A helical minibinder against a peptidase S9A N-terminal domain

The surface covered by the binder was a group of strands and their flanking loops in the peptidase S9A N-terminal domain-containing protein of Setaria viridis. The binder, 94 residues long, met it mainly through an N-terminal loop and its first two helices. All structures were modelled, and all effects on binding were computed rather than measured.

Target sequence: MYGIDTTASHRGNHFFITRRSDEFYKSELGACPLDNVAETIVLLPHRESVKIQEVQLFDNHIAVYEHENGLPKVTVYWLPVIGESIGQLQGGRTIDFIDPTYAVDPEESEFHSSVLRFHYSSMRIPPSVYDYDMDSGVSVLKKIKPISYKLQ

Starting binder sequence: NENSFKSLSKARQEALLKQLEAAVKKYSSSDGEPSEKDFNVVDRVAAVSVLAGKDADSKKFRQRFIDLLKELRKKKAKFTREAAEQALKILENS

In silico complex, binder last:
């Protein structure tokens, strides 16, 4: 079955679209002006060995969850002020996870938030919740999830 | 919430839908293979249709999106037909 996995949300005068396709081996993020539906402004072009997993859109930021060569990466970019032109994203900050292997999953956040909340775990760290300040780049541990078990 | 179809003003919702309708009519009269802009219109119709289908306040636009997707399903390009069919299935199951 043919298909392109397209995800859309909007901010200001643009739709933000993730275009993923196993058939075309593409993974890109684009913006479409609401008043020019045939145009796509490429924000993150296709990159070899990179697959975009999820994108979270905020007032002033966009958080991009990727797998690069099988390793999860989270990069946060600043967005221009609504009404200014938008182009290829530059100067993003990749969150530095100190463990060599790990899992990271987004938690849904308010559009107006400047804080990115995600779940993190590794061989060393039990499942935990972190808040990442997208302006300062500082992570704060908020919760360590307990492991439940029964003694018989 | 600013990232949903219903967060657009009523005037902007109508303007967007009219642009999509005009773009689809342009392709329905074309015999050629789709360009990158043609491909983009397919993506926009599909994405906006799914977003609007999830929003109860947007049900008045539902039939117009269904009509657009059915027009795209008639196109020669295999990708266009299959993208339209996928979006129709999602919309009809919502």
């Amino acid at each position: 079955m043919y298909g392109i996995d397209t995800t859309a949300s909007h901010r200001g005068n643009h739709f933000f679209i993730t275009r993923r396709s196993d058939e075309f081996y593409k993974s890109e993020l684009g913006a479409c002006p609401l008043d020019n539906v045939a145009e796509t402004i490429v924000l993150l072009p296709h990159r070899e060995s990179v697959k975009i997993q999820e994108v979270q859109l905020f007032d002033n930021h966009i958080a991009v969850y990727e797998h690069e060569n099988g390793l999860p990466k989270v990069t946060v970019y600043w967005l221009p002020v609504i009404g200014e032109s938008i182009g290829q994203l530059q100067g993003g900050r990749t969150i530095d996870f100190i463990d060599p292997t790990y899992a990271v999953d987004p938690e849904e956040s308010e559009f107006h938030s400047s804080v990115l909340r995600f779940h993190y775990s590794s061989m060393r760290i039990p499942p935990s919740v972190y808040d990442y300040d997208m302006d300062s780049g500082v992570s704060v541990l908020k919760k360590i999830k307990p492991i439940s078990y029964k003694l018989q | 919430n600013e990232n949903s179809f219903k967060s657009l003003s009523k005037a902007r919702q109508e303007a967007l839908l009219k642009q999509l309708e005009a773009a689809v009519k342009k392709y329905s009269s074309s015999d050629g293979e789709p360009s990158e802009k043609d491909f983009n219109v397919v993506d926009r119709v599909a994405a906006v249709s799914v977003l609007a289908g999830k929003d109860a306040d947007s049900k008045k636009f539902r039939q117009r999106f269904i009509d657009l997707l059915k027009e795209l399903r008639k196109k020669k390009a295999k990708f266009t037909r299959e993208a339209a069919e996928q979006a129709l299935k999602i919309l009809e199951n919502s």

At the start, the binder's loop lay against target His10 and Phe111, while its first helix ran past target Phe15 and the loop carrying Val37. Its second helix crossed the strands and reached target Arg19 and Thr40. Every substitution below was made in the binder, and each candidate was built from and compared with the reference, meaning the best design up to that point.

1. The first candidate changed arginine 12 to serine, asparagine 40 to aspartate and leucine 51 to phenylalanine. On the target, the arginine had hydrogen-bonded to Asn13, the asparagine to Arg19, Thr40 and the Ala38 backbone, and the leucine had rested on Ala8. Predicted binding was essentially unchanged, and the starting design remained the reference. The aspartate formed a salt bridge with target Arg19 and the phenylalanine covered target Ala8, Ser9 and Phe15, but the serine found no stable partner. Gains and losses may have cancelled.

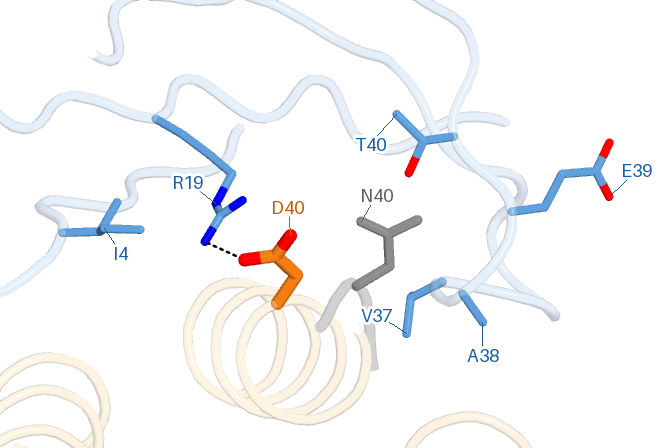
Asparagine 40 to aspartate near target Arg19, Ala38 and Thr40, with the old side chain in gray, the new one in orange and target residues in blue. Dashes in these pictures mark polar contacts in a single prediction; the text follows the consensus of the predictions, so the two can differ.

2. Arginine 12 to glutamate and asparagine 40 to serine were combined with arginine 44 to methionine. The first two residues had made the hydrogen bonds just described; binder Arg44 had lain across target Ile17, Cys32 and Val37, bonding to Thr40 and the Glu39 backbone. This set was predicted to weaken binding greatly. No reliable pose emerged, so new contacts could not be read, although methionine has no equivalent of the arginine's hydrogen-bond donors.

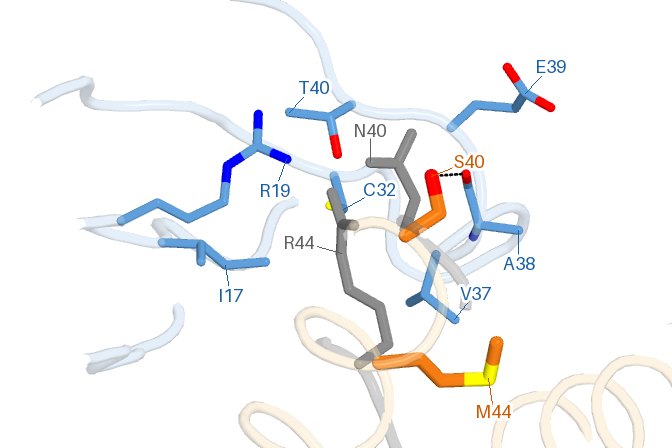
Arginine 44 to methionine and asparagine 40 to serine, with target Ile17, Arg19, Cys32 and Thr40.

3. Here the substitutions were serine 4 to histidine, glutamine 19 to tryptophan and aspartate 43 to glutamine. The old residues had made, respectively, a backbone hydrogen bond to target His10, packing contacts with target Asp35 and Val37, and a salt bridge with target Arg19. Together the changes were predicted to weaken binding, and the binder's placement became uncertain. Losing the charge opposite the arginine was one plausible cause, and the bulk of tryptophan another.

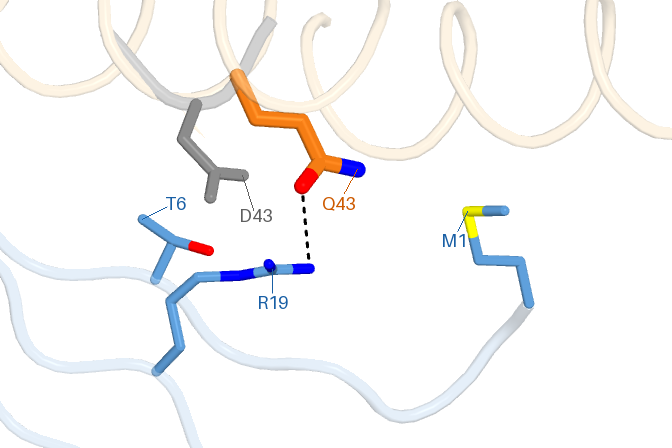
Aspartate 43 to glutamine beside target Thr6 and Arg19.

4. Serine 7 to threonine was paired with glutamate 82 to phenylalanine. The serine had hydrogen-bonded to target His10, whereas the glutamate, on the fourth helix, had only grazed target Tyr2. The prediction was for much weaker binding. With no dependable model of the complex, the effect could not be assigned to either position.

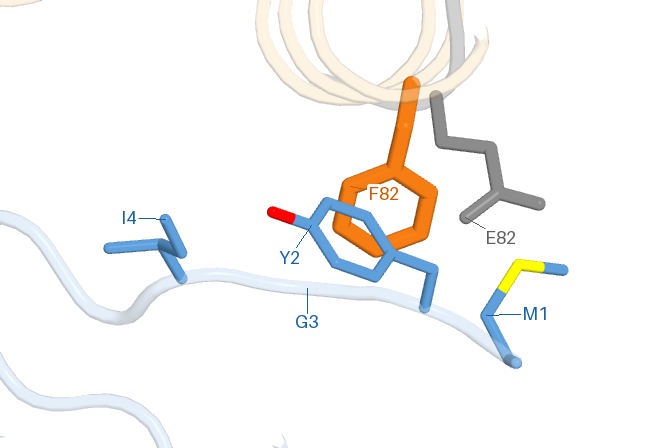
Glutamate 82 to phenylalanine near target Met1, Tyr2 and Ile4, with the candidate laid onto the reference pose.

5. Three substitutions fell on the second helix: phenylalanine 39 to glutamine, asparagine 40 to serine and arginine 44 to glutamate. The phenylalanine had scarcely reached target Arg19, while the other two had both bonded to target Thr40 and the nearby backbone. Binding was predicted to weaken sharply, and the pose was unresolved. As in candidate 2, positions 40 and 44 had changed together, which suggested that their shared polar network mattered.

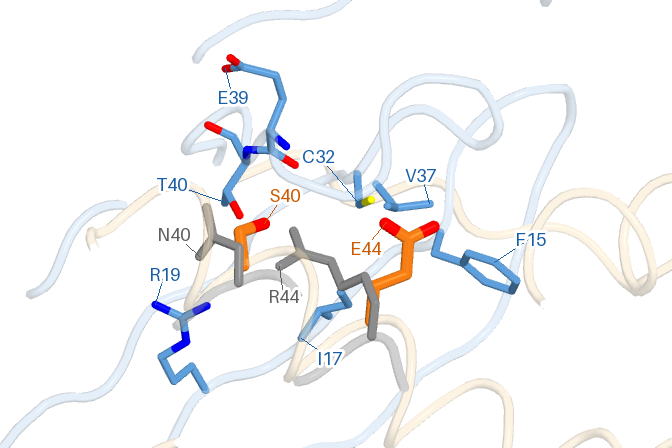
Arginine 44 to glutamate and asparagine 40 to serine, laid onto the reference pose beside target Arg19, Val37 and Thr40.

6. This candidate carried phenylalanine 39 to tyrosine, phenylalanine 79 to isoleucine and glutamate 82 to phenylalanine. Binder Phe79 had packed against target Tyr2; the other two had made only glancing contacts, with target Arg19 and Tyr2 respectively. A large loss of binding was predicted, without a trustworthy pose. Phenylalanine 82 had now appeared in two weakened candidates, though never alone.

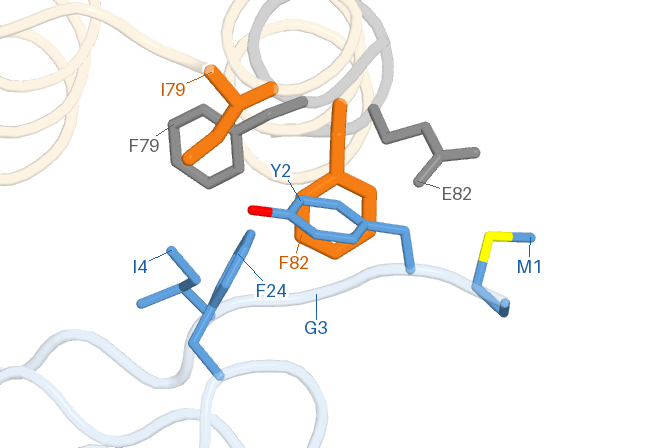
Glutamate 82 to phenylalanine and phenylalanine 79 to isoleucine, laid onto the reference pose near target Met1, Tyr2 and Phe24.

7. Valine 41 to isoleucine came with valine 48 to glycine. These valines had sat against target Ala38 and Phe15, respectively. The pair was predicted to weaken binding and left the docking in doubt. Glycine offers no side chain to cover an aromatic ring and tends to loosen a helix, but the larger isoleucine could also have contributed.

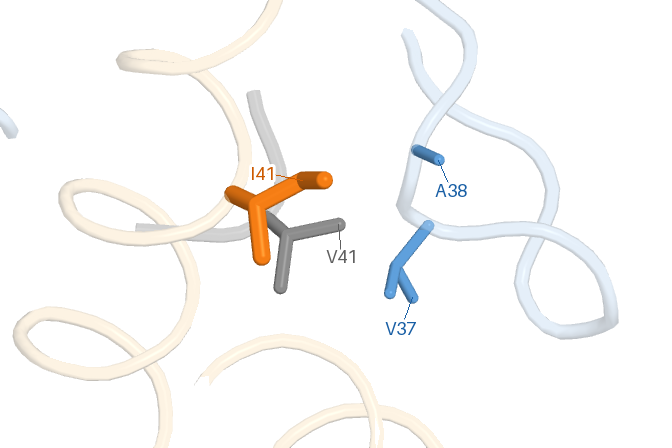
Valine 41 to isoleucine opposite target Val37 and Ala38.

8. Valine 41 to glycine was tested alone, at the residue that had packed against target Ala38. It was predicted to weaken binding severely. The model gave no firm pose, but the loss belonged to this one position. The valine probably supplied both a close nonpolar contact and more helix stability than glycine could.

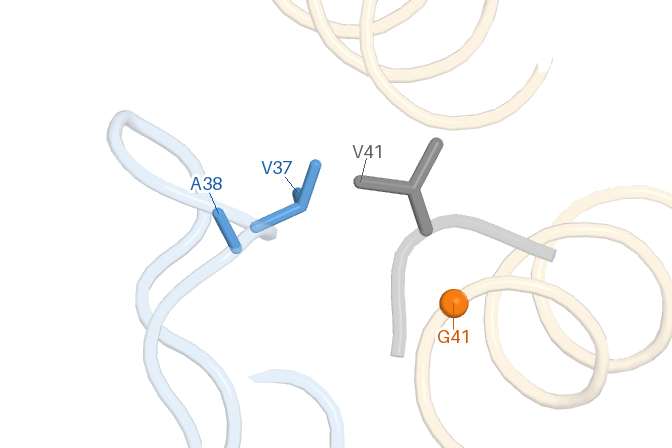
Valine 41 to glycine opposite target Val37 and Ala38.

9. Leucine 20 to proline was joined by lysine 37 to arginine. The leucine had contacted target Val37, and the lysine target Ala38. Predicted binding fell steeply, and the binder could not be placed with confidence. Proline, which lacks the backbone hydrogen a helix needs, seemed a likelier cause than the exchange of one positive residue for another.

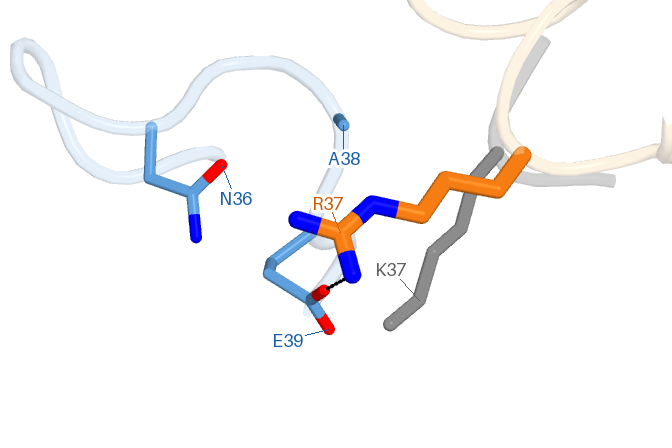
Lysine 37 to arginine near target Asn36, Ala38 and Glu39.

10. Alanine 23 to leucine was a single substitution in the first helix, where the alanine had just brushed target Val37. It was predicted to strengthen binding greatly, and this candidate became the reference. The leucine itself touched target Val37 and Ala38 only lightly, so its contacts did not explain the gain. Elsewhere, binder Gln19 gained a hydrogen bond to the target Val37 backbone, and binder Pro34 and Phe39 reached target Phe24 and Lys26, while some contacts of binder Leu20 and Asn40 disappeared. The larger side chain may have adjusted how the helices sat.

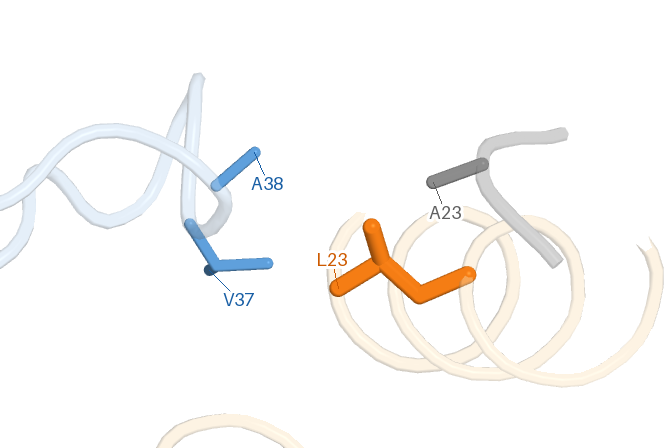
Alanine 23 to leucine beside target Val37 and Ala38.

11. Arginine 44 to asparagine was combined with leucine 51 to phenylalanine. In the reference, the arginine had contacted target Cys32, Val37 and Thr40 while lying close to the like-charged target Arg19, and the leucine had touched target Ala8 and Phe15. The two were predicted to strengthen binding substantially, and both were carried forward. In a shifted pose, the asparagine hydrogen-bonded to target Arg19 and the Val37 backbone, and the phenylalanine spread over target Ala8, Ser9, His10 and Phe15. Relief of charge repulsion and broader packing may both have helped. Neither was isolated: phenylalanine 51 had appeared in the neutral candidate 1, and other replacements that removed the charge of arginine 44 had appeared in weakened ones.

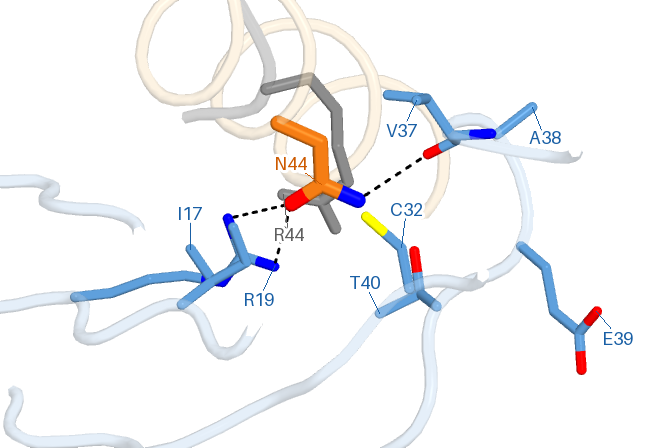
Arginine 44 to asparagine among target Arg19, Cys32, Val37 and Thr40.

12. Serine 4 to glutamine altered a loop residue that by then made only slight contact with target His10. The change was predicted to weaken binding markedly. Although the glutamine packed against target Phe111, binder Glu2 lost target His112 and binder Asn40 lost target Arg19. A longer side chain here may have disturbed the binder's seating, which would also fit the histidine of candidate 3.

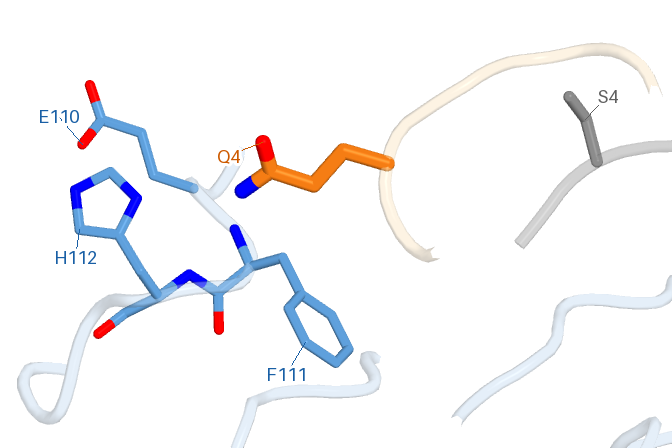
Serine 4 to glutamine near target Phe111 and His112, with the reference binder laid onto the new pose.

13. The substitutions were arginine 12 to glutamine, leucine 23 to methionine and aspartate 43 to tyrosine. On the target, the arginine had skimmed Asn13 and Leu34, the leucine had packed against Val37, and the aspartate had touched Thr6 and paired with Arg19. Much weaker binding was predicted. The glutamine stayed marginal, the methionine had no consistent contact, and the tyrosine lay against target Ile4 and Arg19 with no salt bridge. Binder Gln19 also lost part of its hold on the target loop, so the damage may have had several sources.

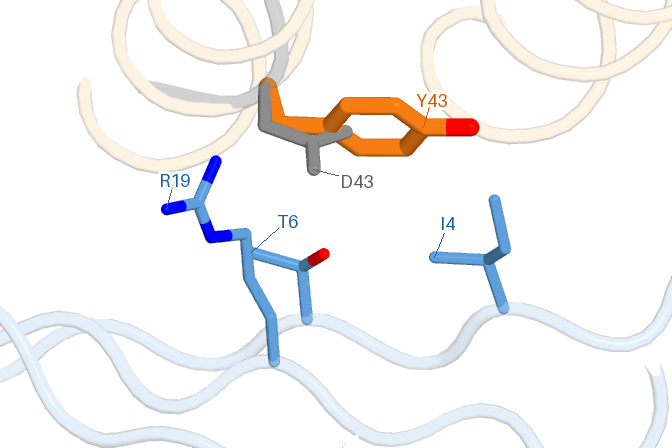
Aspartate 43 to tyrosine beside target Ile4, Thr6 and Arg19.

14. Asparagine 3 to glycine accompanied aspartate 43 to glutamate. The asparagine had rested on target Phe111, and the aspartate had engaged target Thr6 and Arg19. These changes were predicted to weaken binding considerably. The glycine made little contact, while the glutamate formed salt bridges with both target Arg19 and Lys26 but no longer touched Thr6. An extra salt bridge was therefore not enough; the reach of side chain 43, the loop's packing, or both may have counted for more.

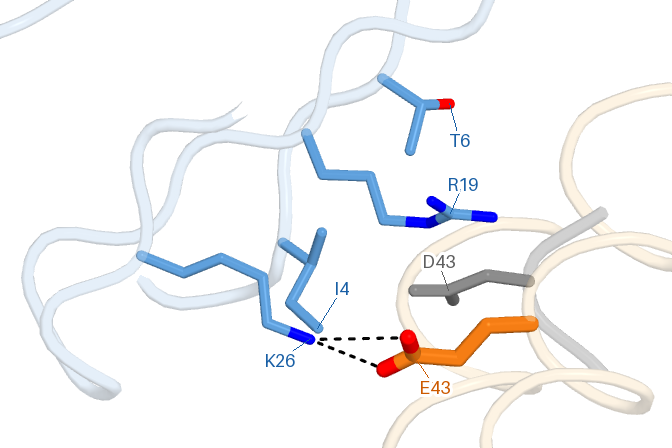
Aspartate 43 to glutamate with target Thr6, Arg19 and Lys26.

15. This candidate changed glutamate 2 to alanine, threonine 80 to alanine and glutamine 86 to histidine. The glutamate had packed against target His112, the threonine had no regular partner, and the glutamine had hydrogen-bonded to the target Ile4 backbone. The trio was predicted to strengthen binding and became the reference. Binder Ala2 now lay on target Phe111 and binder His86 on target Tyr2, while Ala80 remained without a partner. Packing against aromatic rings at both edges of the site was a plausible explanation, though the credit could not be divided.

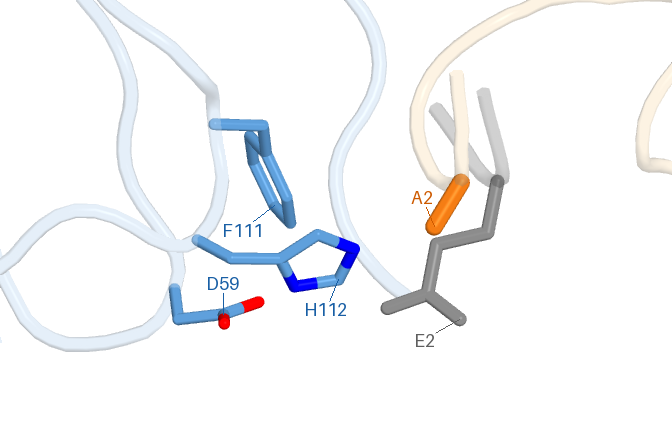
Glutamate 2 to alanine near target Phe111 and His112.

16. Glutamine 19 to glutamate, alanine 47 to proline and glutamate 82 to lysine were made together. The glutamine had hydrogen-bonded to the backbone of target Leu34, Asn36 and Val37, the alanine had fitted against target Thr6 and Thr7, and the glutamate had bonded to the target Met1 backbone. Binding was predicted to weaken greatly. The pose moved, leaving binder Glu19 barely in reach of target Val37, Pro47 on target Thr6 alone, and Lys82 just grazing target Phe24. Glutamate cannot donate hydrogen bonds as an amide does, and proline may have distorted the second helix.

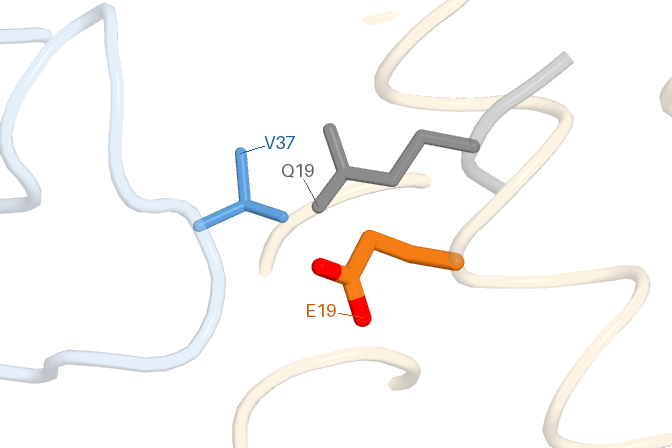
Glutamine 19 to glutamate beside target Val37, with the reference binder laid onto the new pose.

17. Glutamine 19 to phenylalanine was paired with glutamate 82 to lysine, at the residues that had bonded to the backbone of the target's Leu34 to Val37 loop and of its Met1. The model predicted weaker binding. The phenylalanine packed against target Asn36 and Val37, and the lysine made only faint contacts. Packing apparently did not make up for the hydrogen bonds lost at the two sites.

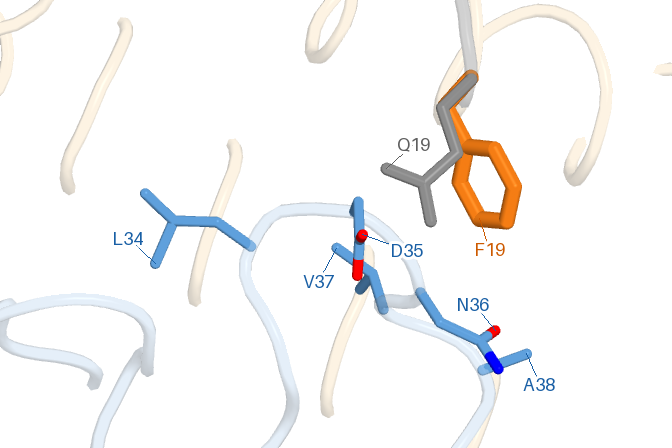
Glutamine 19 to phenylalanine along target Leu34, Asp35, Asn36 and Val37.

18. Asparagine 3 to histidine, leucine 8 to methionine and leucine 23 to arginine were introduced together. On the target, the asparagine had contacted His10 and Phe111, the first leucine His10 and Leu34, and the second Ala38. The combination was predicted to weaken binding drastically, and no convincing pose was found. A charge at the nonpolar position 23 may have been costly, but the loop substitutions could not be excluded.

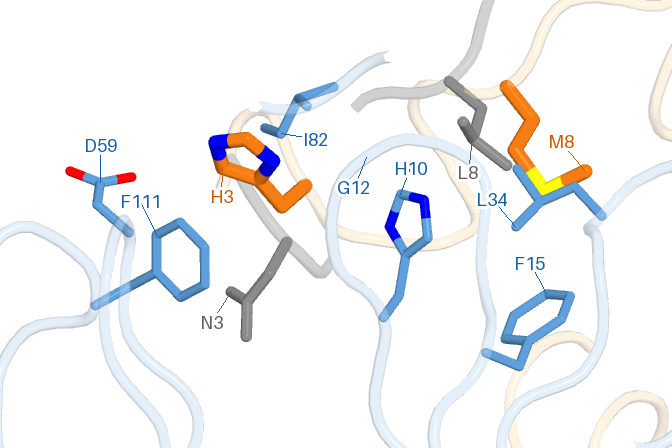
Asparagine 3 to histidine and leucine 8 to methionine near target His10, Leu34 and Phe111.

The best design overall was candidate 15, which had a confidently modelled interface and was predicted to bind far more strongly than the start. It carried glutamate 2 to alanine, alanine 23 to leucine, arginine 44 to asparagine, leucine 51 to phenylalanine, threonine 80 to alanine and glutamine 86 to histidine.

Final binder sequence: NANSFKSLSKARQEALLKQLEALVKKYSSSDGEPSEKDFNVVDNVAAVSVFAGKDADSKKFRQRFIDLLKELRKKKAKFAREAAEHALKILENS

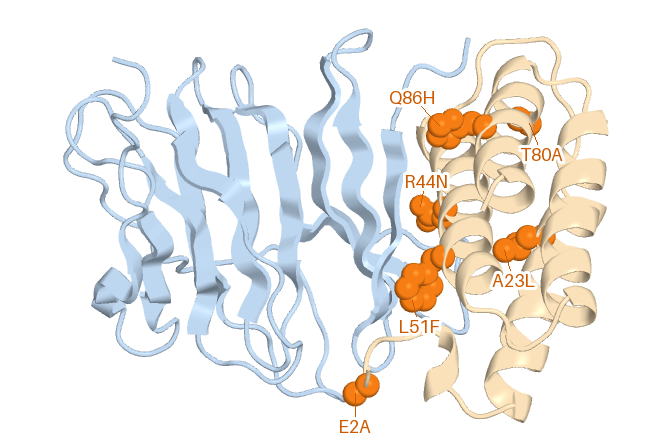
The final complex, with the target in pale blue, the binder in pale orange and side chains that differ from the start as orange spheres.

The predictions favored a binder that met target Arg19 with short polar side chains, Asn40, Asp43 and Asn44, and held the backbone of the target's Leu34 to Val37 loop with the amide of Gln19. Around these they favored nonpolar packing: binder Leu23 and Val41 by target Ala38, and binder Leu16, Val48 and Phe51 on target Phe15. At the edges, the preferred design kept binder Ser4 small, set Ala2 and Asn3 against target Phe111, and placed Glu82 and His86 at target Met1 and Tyr2. The predictions argued against glycine or proline in the contacting helices, longer side chains at binder positions 4 and 43, and replacing Gln19 or Glu82. Only the effects of substitutions at positions 4, 23 and 41 were isolated, so the other preferences remained inferences from combined changes and modelled contacts.